Side-chain swaps in a minibinder against bacteriohemerythrin

The target is bacteriohemerythrin from Koleobacter methoxysyntrophicus. The site is a largely helical surface with a hydrophobic middle and charged edges, and the binder is an 85-residue miniprotein that meets it with its first two helices. Every structure and binding effect described here is a computer prediction, and none has been measured.

Target sequence: MTKFLQHKKLFELGSKLTELLSLKDEYDHYDEIIKALKEMVDYTKYHFKTEEELMKKYGYDNVALVAHKKEHQQFIDKVAQMVSKDIDADQQGFLLELVDFICEWIVNHILKTDKQYEEFFQSCGLS

Starting binder sequence: MTPREVLRLLFRFSSRSETRAARFLRMFSLYLRAIRAKRRGDPDGAADHADALRDLAYDLRPEADSEEREVIRYFLRELEEILRQ

Predicted complex (target, then binder):
């Protein structure tokens, strides 16, 4: 199962939020943004807890499990921090930051794994 | 083409290579950062992000299939608009 597929729900939520970015109307989208954020938080907590339970069930190394939980908690904390901002002050600016955060989280998660097996010149020249 | 259509294509690219699809997703992140910098009144920051996106696009272009070339073309046009303002 690909890492993109494992994070399909986050990617779909990012796509929905990106659609709100593309609307250049004068309508208030606050409720749609909050709904998408709640869905993202709920899915993320469920997904992280399920992943951690599987790691424990199959005897995953405790040091690696603690590091993995820390990465999960950092993601959840960052999203919570972003939600605490005054979204209505700049809905477009908030959407840009949130979608960028989701995209960069997915990118870094995939590229971190790839660096363990990466051939030097094709990837390092862009990082 | 819309940003949502770009994200849908990036998801399809992952069936060929996750690493390559992630690099296209990084182009999207750089695009968003350029827009944010411009909205904050930071044209030098916007140009820096646009330059980084251009470098990544040129690195990915030589082996791009038709859908990948559409994404690259989209971002290169968006860069021109960002830099022109």

Each design is compared with the parent sequence, meaning the best design up to that point. Swaps are always in the binder.

1. Q: Determine whether the p.Ser14Tyr variant retains, exceeds, or falls short of the predicted binding of the parent sequence. A: It falls short. Ser14, in binder helix 1, lies against target Phe4. Tyrosine gives that up to hydrogen-bond with target His7 and touch Phe11 and Leu111. Elsewhere, binder Leu7 loses target Phe11, binder Leu25 loses target Cys103, and binder Arg26 loses its hydrogen bond to target Asn108. The large ring may disturb the surrounding fit. The starting sequence stays.

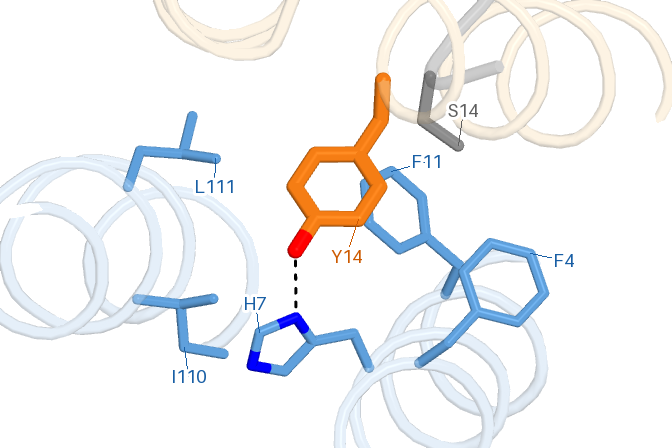
The p.Ser14Tyr swap near target Phe4, His7, Phe11 and Leu111, with the old side chain gray, the new one orange and target residues blue. Throughout, dashed lines are the polar contacts of just the one model drawn; a bond that most other predictions lack is treated as absent in the text.

2. Q: Is predicted binding preserved, improved, or reduced following p.Leu7Phe with p.Ser14Tyr? A: Improved. Leu7, also in helix 1, touches target Phe11, Ser15 and Thr18. Phenylalanine leaves Thr18 but adds Gly14, Val99 and Cys103, spanning two target helices. Binder Tyr14 now rests on target Phe4, His7, Phe11 and Ile110, with a hydrogen bond to His7. Only position 7 differs from design 1, so phenylalanine makes the difference in this background, perhaps by filling the space beside the target's glycine. This pair becomes the parent sequence.

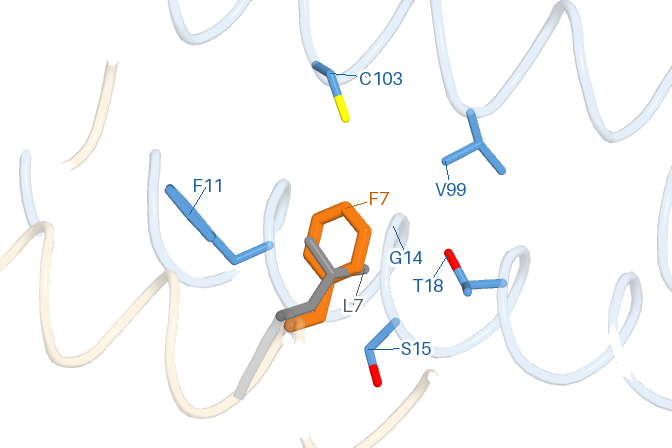
The p.Leu7Phe swap with target Phe11, Gly14, Ser15, Thr18, Val99 and Cys103.

3. Q: Sort p.Arg33His into one of three predicted bins: stronger binder, weaker binder, or no change. A: Weaker binder. From binder helix 2, Arg33 forms salt bridges with target Asp100 and Glu104. Histidine hydrogen-bonds to Asp100 but loses Glu104, probably because its short, rigid side chain cannot serve both acids. The swap is dropped.

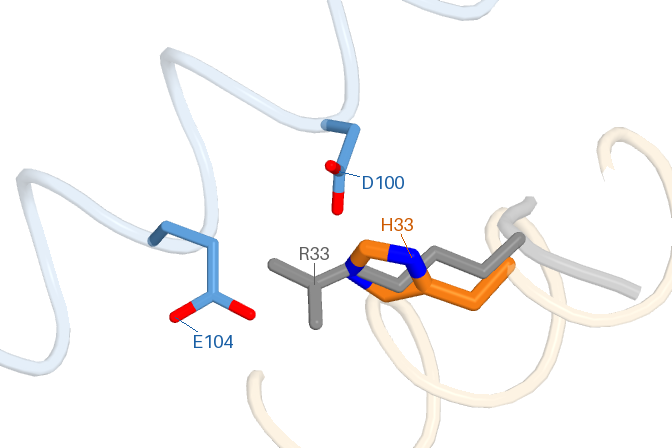
The p.Arg33His swap beside target Asp100 and Glu104.

4. Q: Classify the predicted effect of p.Arg33Leu with p.Arg36Ser on affinity: enhancing, neutral, or detrimental? A: Strongly detrimental. In the parent sequence, Arg33 pairs with target Asp100 and Glu104, while Arg36, a turn further along, pairs with target Glu97 and sits near the like-charged Lys85. The variant has no reliably modelled placement, so its contacts are unknown. Removing both arginines plausibly leaves the acidic patch short of partners, but the loss cannot be divided between the swaps. Neither is kept.

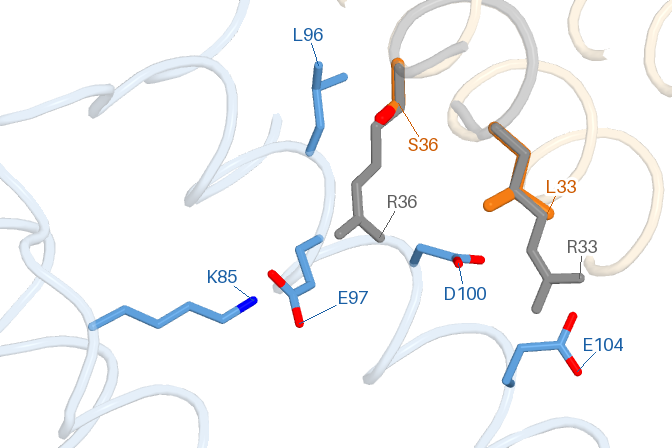
The p.Arg33Leu and p.Arg36Ser variant laid onto the earlier design's pose, near target Lys85, Glu97, Asp100 and Glu104.

5. Q: Is the variant with p.Phe7His and p.Arg36Ile predicted to be a stronger binder? A: No, a weaker one. Binder His7 hydrogen-bonds to target Thr18 but lets go of Phe11, Val99 and Cys103, which phenylalanine covers. Binder Ile36 touches target Leu96 and Glu97 without arginine's salt bridge, although binder Arg40 picks up Glu97. A smaller, more polar ring may suit the hydrophobic patch poorly, but either swap could be responsible. Both are discarded.

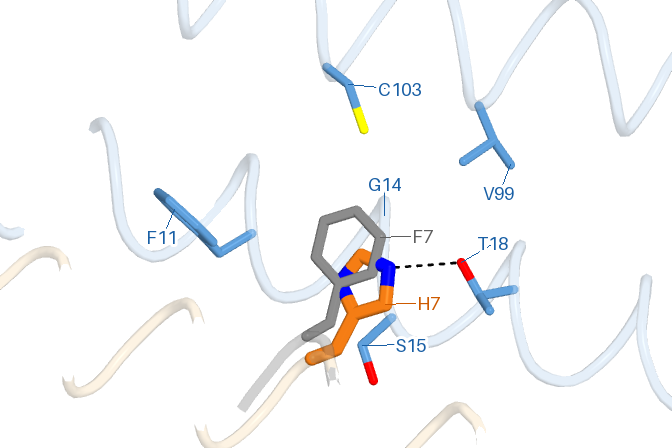
The p.Phe7His swap among target Phe11, Gly14, Ser15, Thr18, Val99 and Cys103.

6. Q: Does the variant with p.Ser15Ala and p.Ser29Lys retain, exceed, or fall short of the parent sequence's modelled binding? A: It falls far short. Alanine keeps serine's contact with target Phe4. In binder helix 2, Ser29 hydrogen-bonds to target Asp100 and Glu104; lysine trades those bonds for a salt bridge to Glu104 and contact with Cys103. Binder Phe7 and Leu25 both lose target Cys103, and binder Ala22 loses target Val107. A charged group may fit badly so near the hydrophobic middle, though lysine is not tested alone. The parent sequence stands.

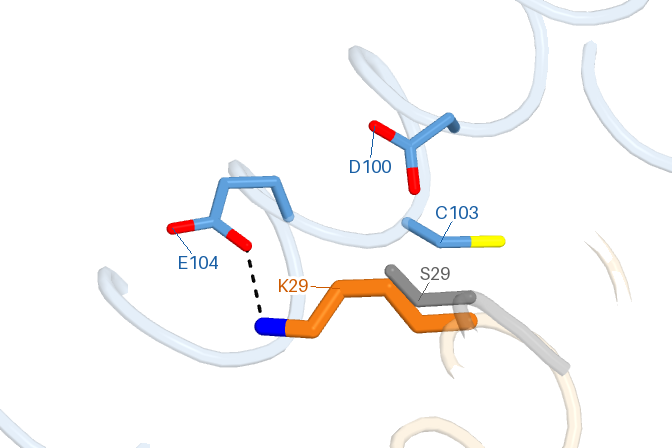
The p.Ser29Lys swap next to target Asp100, Cys103 and Glu104.

7. Q: Is computed binding preserved, improved, or reduced following p.Phe7Trp? A: Improved. Tryptophan keeps phenylalanine's contacts with target Phe11, Gly14, Ser15 and Cys103, and adds hydrogen bonds to Thr18 and the backbone of Gly14. It gives up target Val99, which binder Phe28 now touches. The indole probably suits this spot because it combines a broad hydrophobic face with an NH donor. Trp7 joins Tyr14 in the new parent sequence.

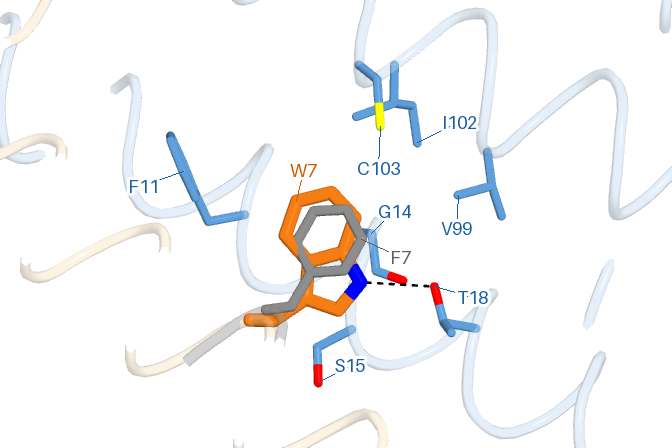
The p.Phe7Trp swap with target Phe11, Gly14, Ser15, Thr18, Val99 and Cys103.

8. Q: Which predicted bin fits p.Phe11Met with p.Ser29Met: stronger binder, weaker binder, or no change? A: Essentially no change. Binder Met11, in helix 1, touches target Phe4, Lys8 and Phe11 just as phenylalanine does. Binder Met29 replaces serine's hydrogen bonds with packing against target Cys103 and Glu104. In this combination, neither the ring nor the hydroxyl appears essential, and position 29 can hold a long uncharged chain. The swaps are not adopted.

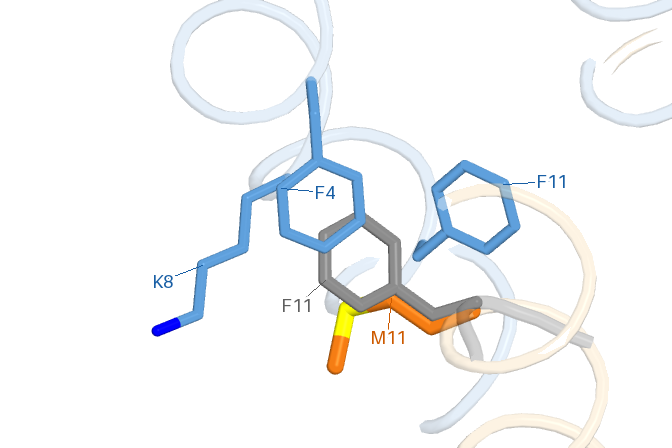
The binder's p.Phe11Met swap against target Phe4, Lys8 and Phe11.

9. Q: Classify the predicted effect of p.Arg33Gln on affinity: enhancing, neutral, or detrimental? A: Roughly neutral. Glutamine replaces arginine's salt bridges with hydrogen bonds to the same target residues, Asp100 and Glu104. Histidine, on an earlier parent sequence, reaches only Asp100, which suggests that engaging both acids matters more than carrying a charge. Arg33 stays.

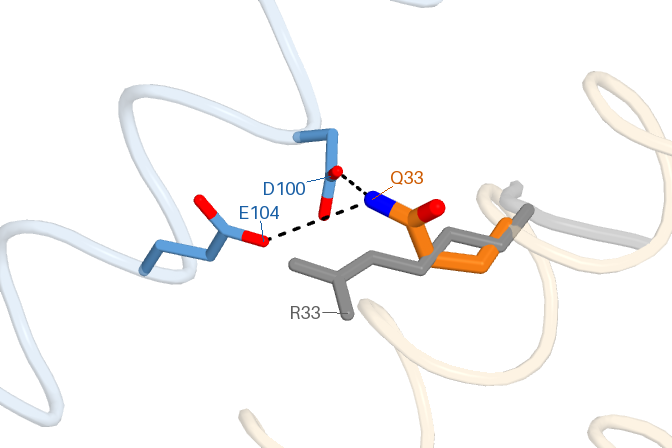
The p.Arg33Gln swap facing target Asp100 and Glu104.

10. Q: Is the variant with p.Trp7Ile and p.Ser15Met expected to be a stronger binder? A: No, a much weaker one. Binder Ile7 touches only target Phe11 and Ser15, losing Gly14, Cys103 and tryptophan's hydrogen bonds. Binder Met15 only grazes target Phe4, on which serine rests. The short, branched isoleucine probably underfills the site, though methionine may share the blame. Neither swap is carried forward.

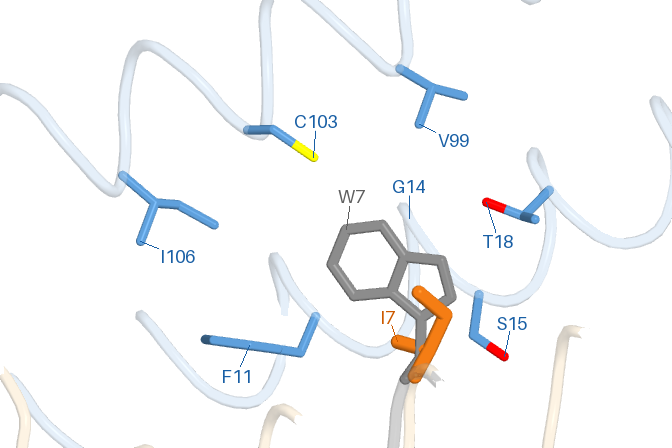
The p.Trp7Ile swap near target Phe11, Gly14, Ser15, Thr18 and Cys103.

11. Q: Determine whether the p.Val71Ile variant retains, exceeds, or falls short of the parent sequence's predicted binding. A: It retains it. Position 71 lies in binder helix 4, where neither side chain makes lasting contact with the target. Binder Phe28 loses target Val99 at no evident cost. Valine stays.

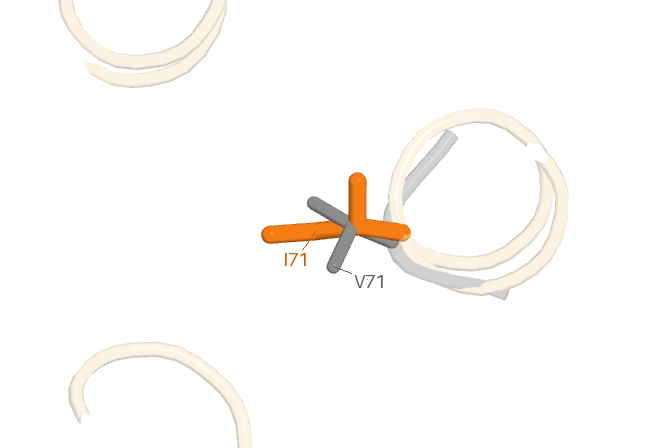
The p.Val71Ile swap, with no target residue close enough to draw.

12. Q: Is modelled binding preserved, improved, or reduced following p.Arg12Ala? A: Preserved. Although position 12 belongs to helix 1, neither arginine nor alanine steadily engages the target there. The salt bridge from binder Arg26 to target Glu104 disappears, as in designs 8 and 9, and seems dispensable. The parent sequence is unchanged.

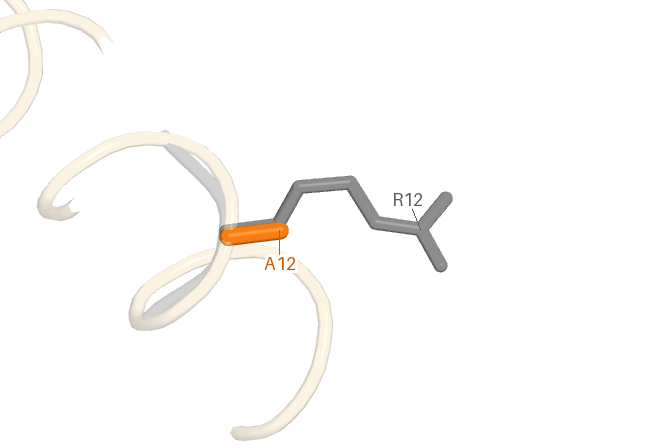
The p.Arg12Ala swap, with no target residue in drawing range.

13. Q: Sort p.Glu18Arg by prediction: stronger binder, weaker binder, or no change? A: No appreciable change. Glu18, early in binder helix 2, pairs with target Lys3 and touches Ile110. Arginine loses the salt bridge and only brushes target Ile110 and Asp114. Tolerance of a charge reversal suggests that this edge contact contributes little. Glu18 remains.

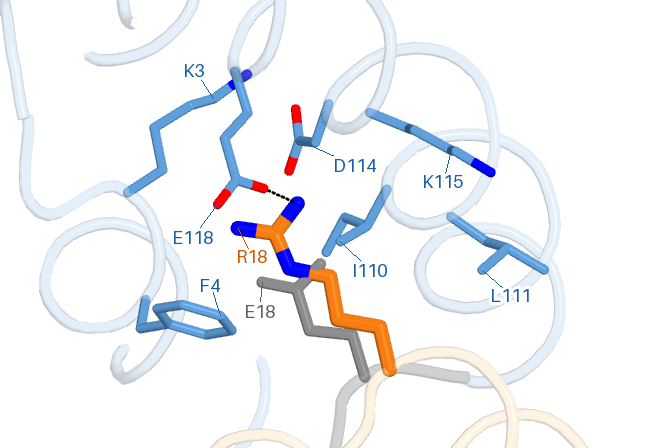
The p.Glu18Arg swap near target Lys3, Ile110 and Asp114.

14. Q: Classify the computed effect of p.Thr2Asn with p.Arg4His on affinity: enhancing, neutral, or detrimental? A: Neutral. Binder position 2 is in a loop and has no persistent target contact either way. In helix 1, His4 keeps arginine's contact with target Glu19 and adds hydrogen bonds to Ser15 and Glu19. Such bonds at the rim may gain little over bonds to water. The pair is not kept.

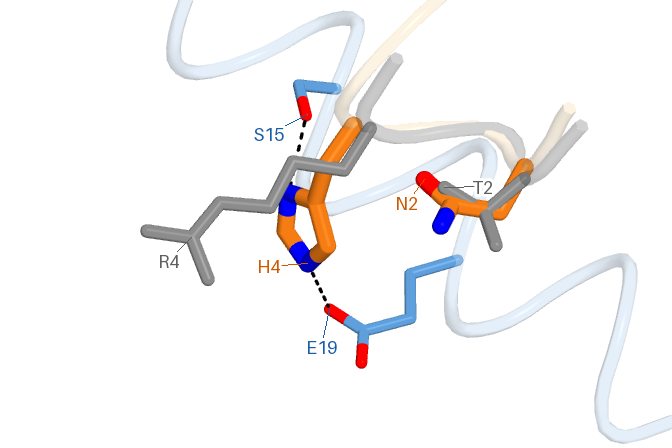
The p.Arg4His and p.Thr2Asn swaps, with target Ser15 and Glu19.

15. Q: Is the p.Arg36Tyr variant predicted to be a stronger binder? A: No, it is expected to bind about as well. Here Arg36 lies against target Leu96 and Glu97 and forms a salt bridge with Asp100. Tyrosine keeps the packing, adds Gly93 and hydrogen-bonds to Glu97, which may offset the lost bridge. Arginine is retained.

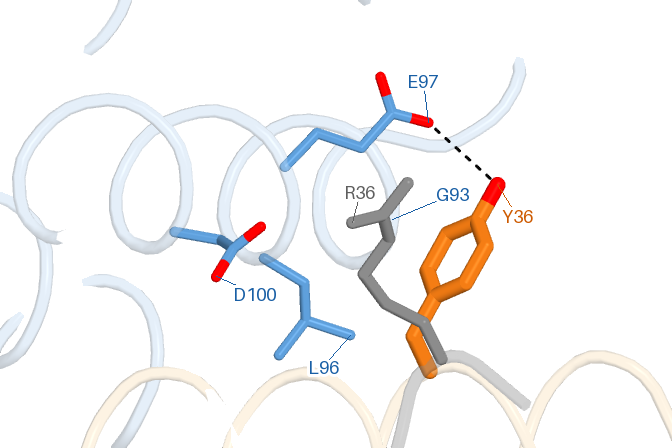
The p.Arg36Tyr swap over target Gly93, Leu96, Glu97 and Asp100.

16. Q: Does the p.Trp7Met variant retain, exceed, or fall short of the parent sequence's computed binding? A: It falls short. Methionine still touches target Phe11, Gly14 and Ser15, but loses Cys103 and the hydrogen bonds to Gly14 and Thr18. This single swap suggests that a flexible hydrophobic chain cannot replace the indole's breadth and donor group. Trp7 stays.

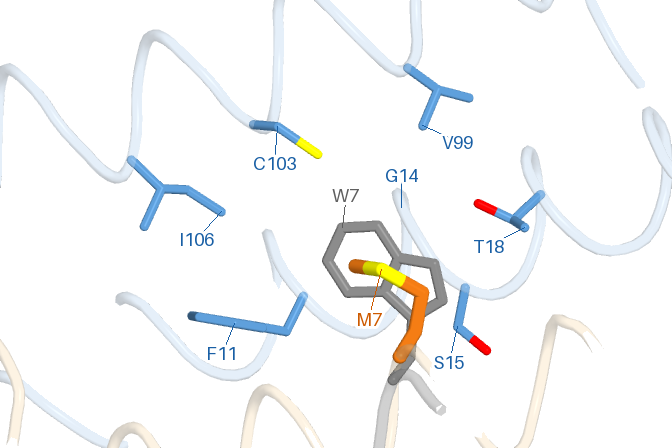
The p.Trp7Met swap beside target Phe11, Gly14, Ser15, Thr18 and Cys103.

17. Q: Is predicted binding preserved, improved, or reduced following p.Ala22Asn with p.Ser29Ala? A: Reduced. In binder helix 2, Asn22 touches target Val107 as alanine does, but brings a polar amide to a hydrophobic residue. Binder Ala29 loses serine's hydrogen bonds and makes only faint contact with target Asp100, Cys103 and Glu104. Unlike methionine in design 8, it offers little packing in return. Either swap could explain the drop, and both are set aside.

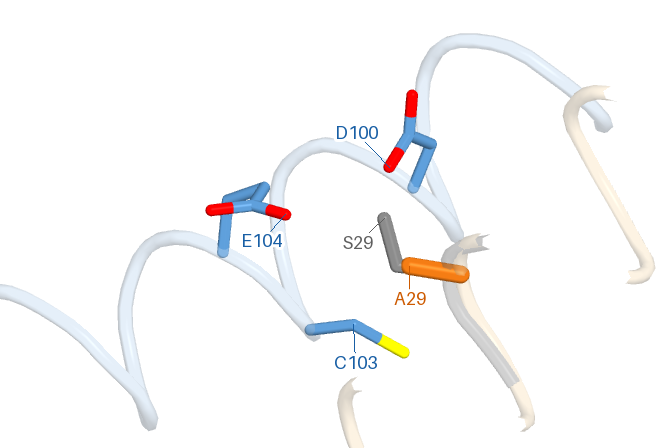
The p.Ser29Ala swap near target Asp100, Cys103 and Glu104.

18. Q: Sort p.Phe11Met with p.Ser15Gly into a predicted bin: stronger binder, weaker binder, or no change. A: No real change. Binder Met11 keeps target Lys8 and Phe11 but loses Phe4, which binder Gly15 scarcely reaches. Close packing on Phe4 from these two positions therefore seems optional. The parent sequence stands.

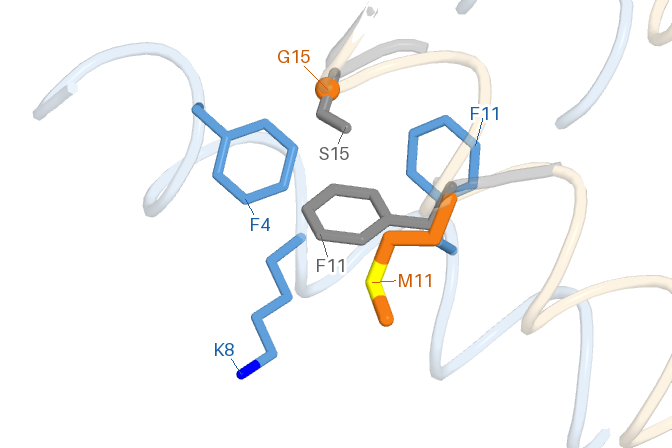
The p.Phe11Met and p.Ser15Gly swaps near target Phe4, Lys8 and Phe11.

The best overall is design 7, which differs from the start by p.Leu7Trp and p.Ser14Tyr. It is predicted to bind far better than the starting sequence, with a confidently modelled interface.

Final binder sequence: MTPREVWRLLFRFYSRSETRAARFLRMFSLYLRAIRAKRRGDPDGAADHADALRDLAYDLRPEADSEEREVIRYFLRELEEILRQ

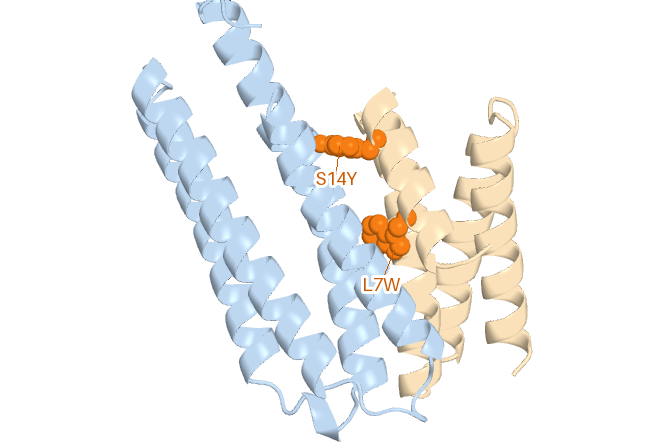
The whole final complex, with the target pale blue, the binder pale orange and the side chains that differ from the start as orange spheres.

The predictions favor a large aromatic at binder position 7, ideally tryptophan, spanning target Phe11, Gly14 and Cys103 and hydrogen-bonding near Thr18. With an aromatic there, they accept Tyr14 against target Phe4, His7, Phe11 and Ile110, although that tyrosine alone lowers predicted binding. Binder Leu10, Leu25, Phe28, Leu32 and Ile35 complete the modelled hydrophobic face, but are never varied.

Along the target's acidic patch, the predictions favor a long donor at binder position 33, arginine or glutamine, that reaches both Asp100 and Glu104, with arginine or tyrosine at 36. Serine at 29 and alanine at 22 are the safest choices, while the swaps tried at binder positions 2, 4, 11, 12, 18 and 71 make little predicted difference. The predictions argue against smaller side chains at 7, histidine at 33, and removing both arginines at 33 and 36 together. Lysine or alanine at 29 and asparagine at 22 also deserve caution, though each appears only in a paired swap.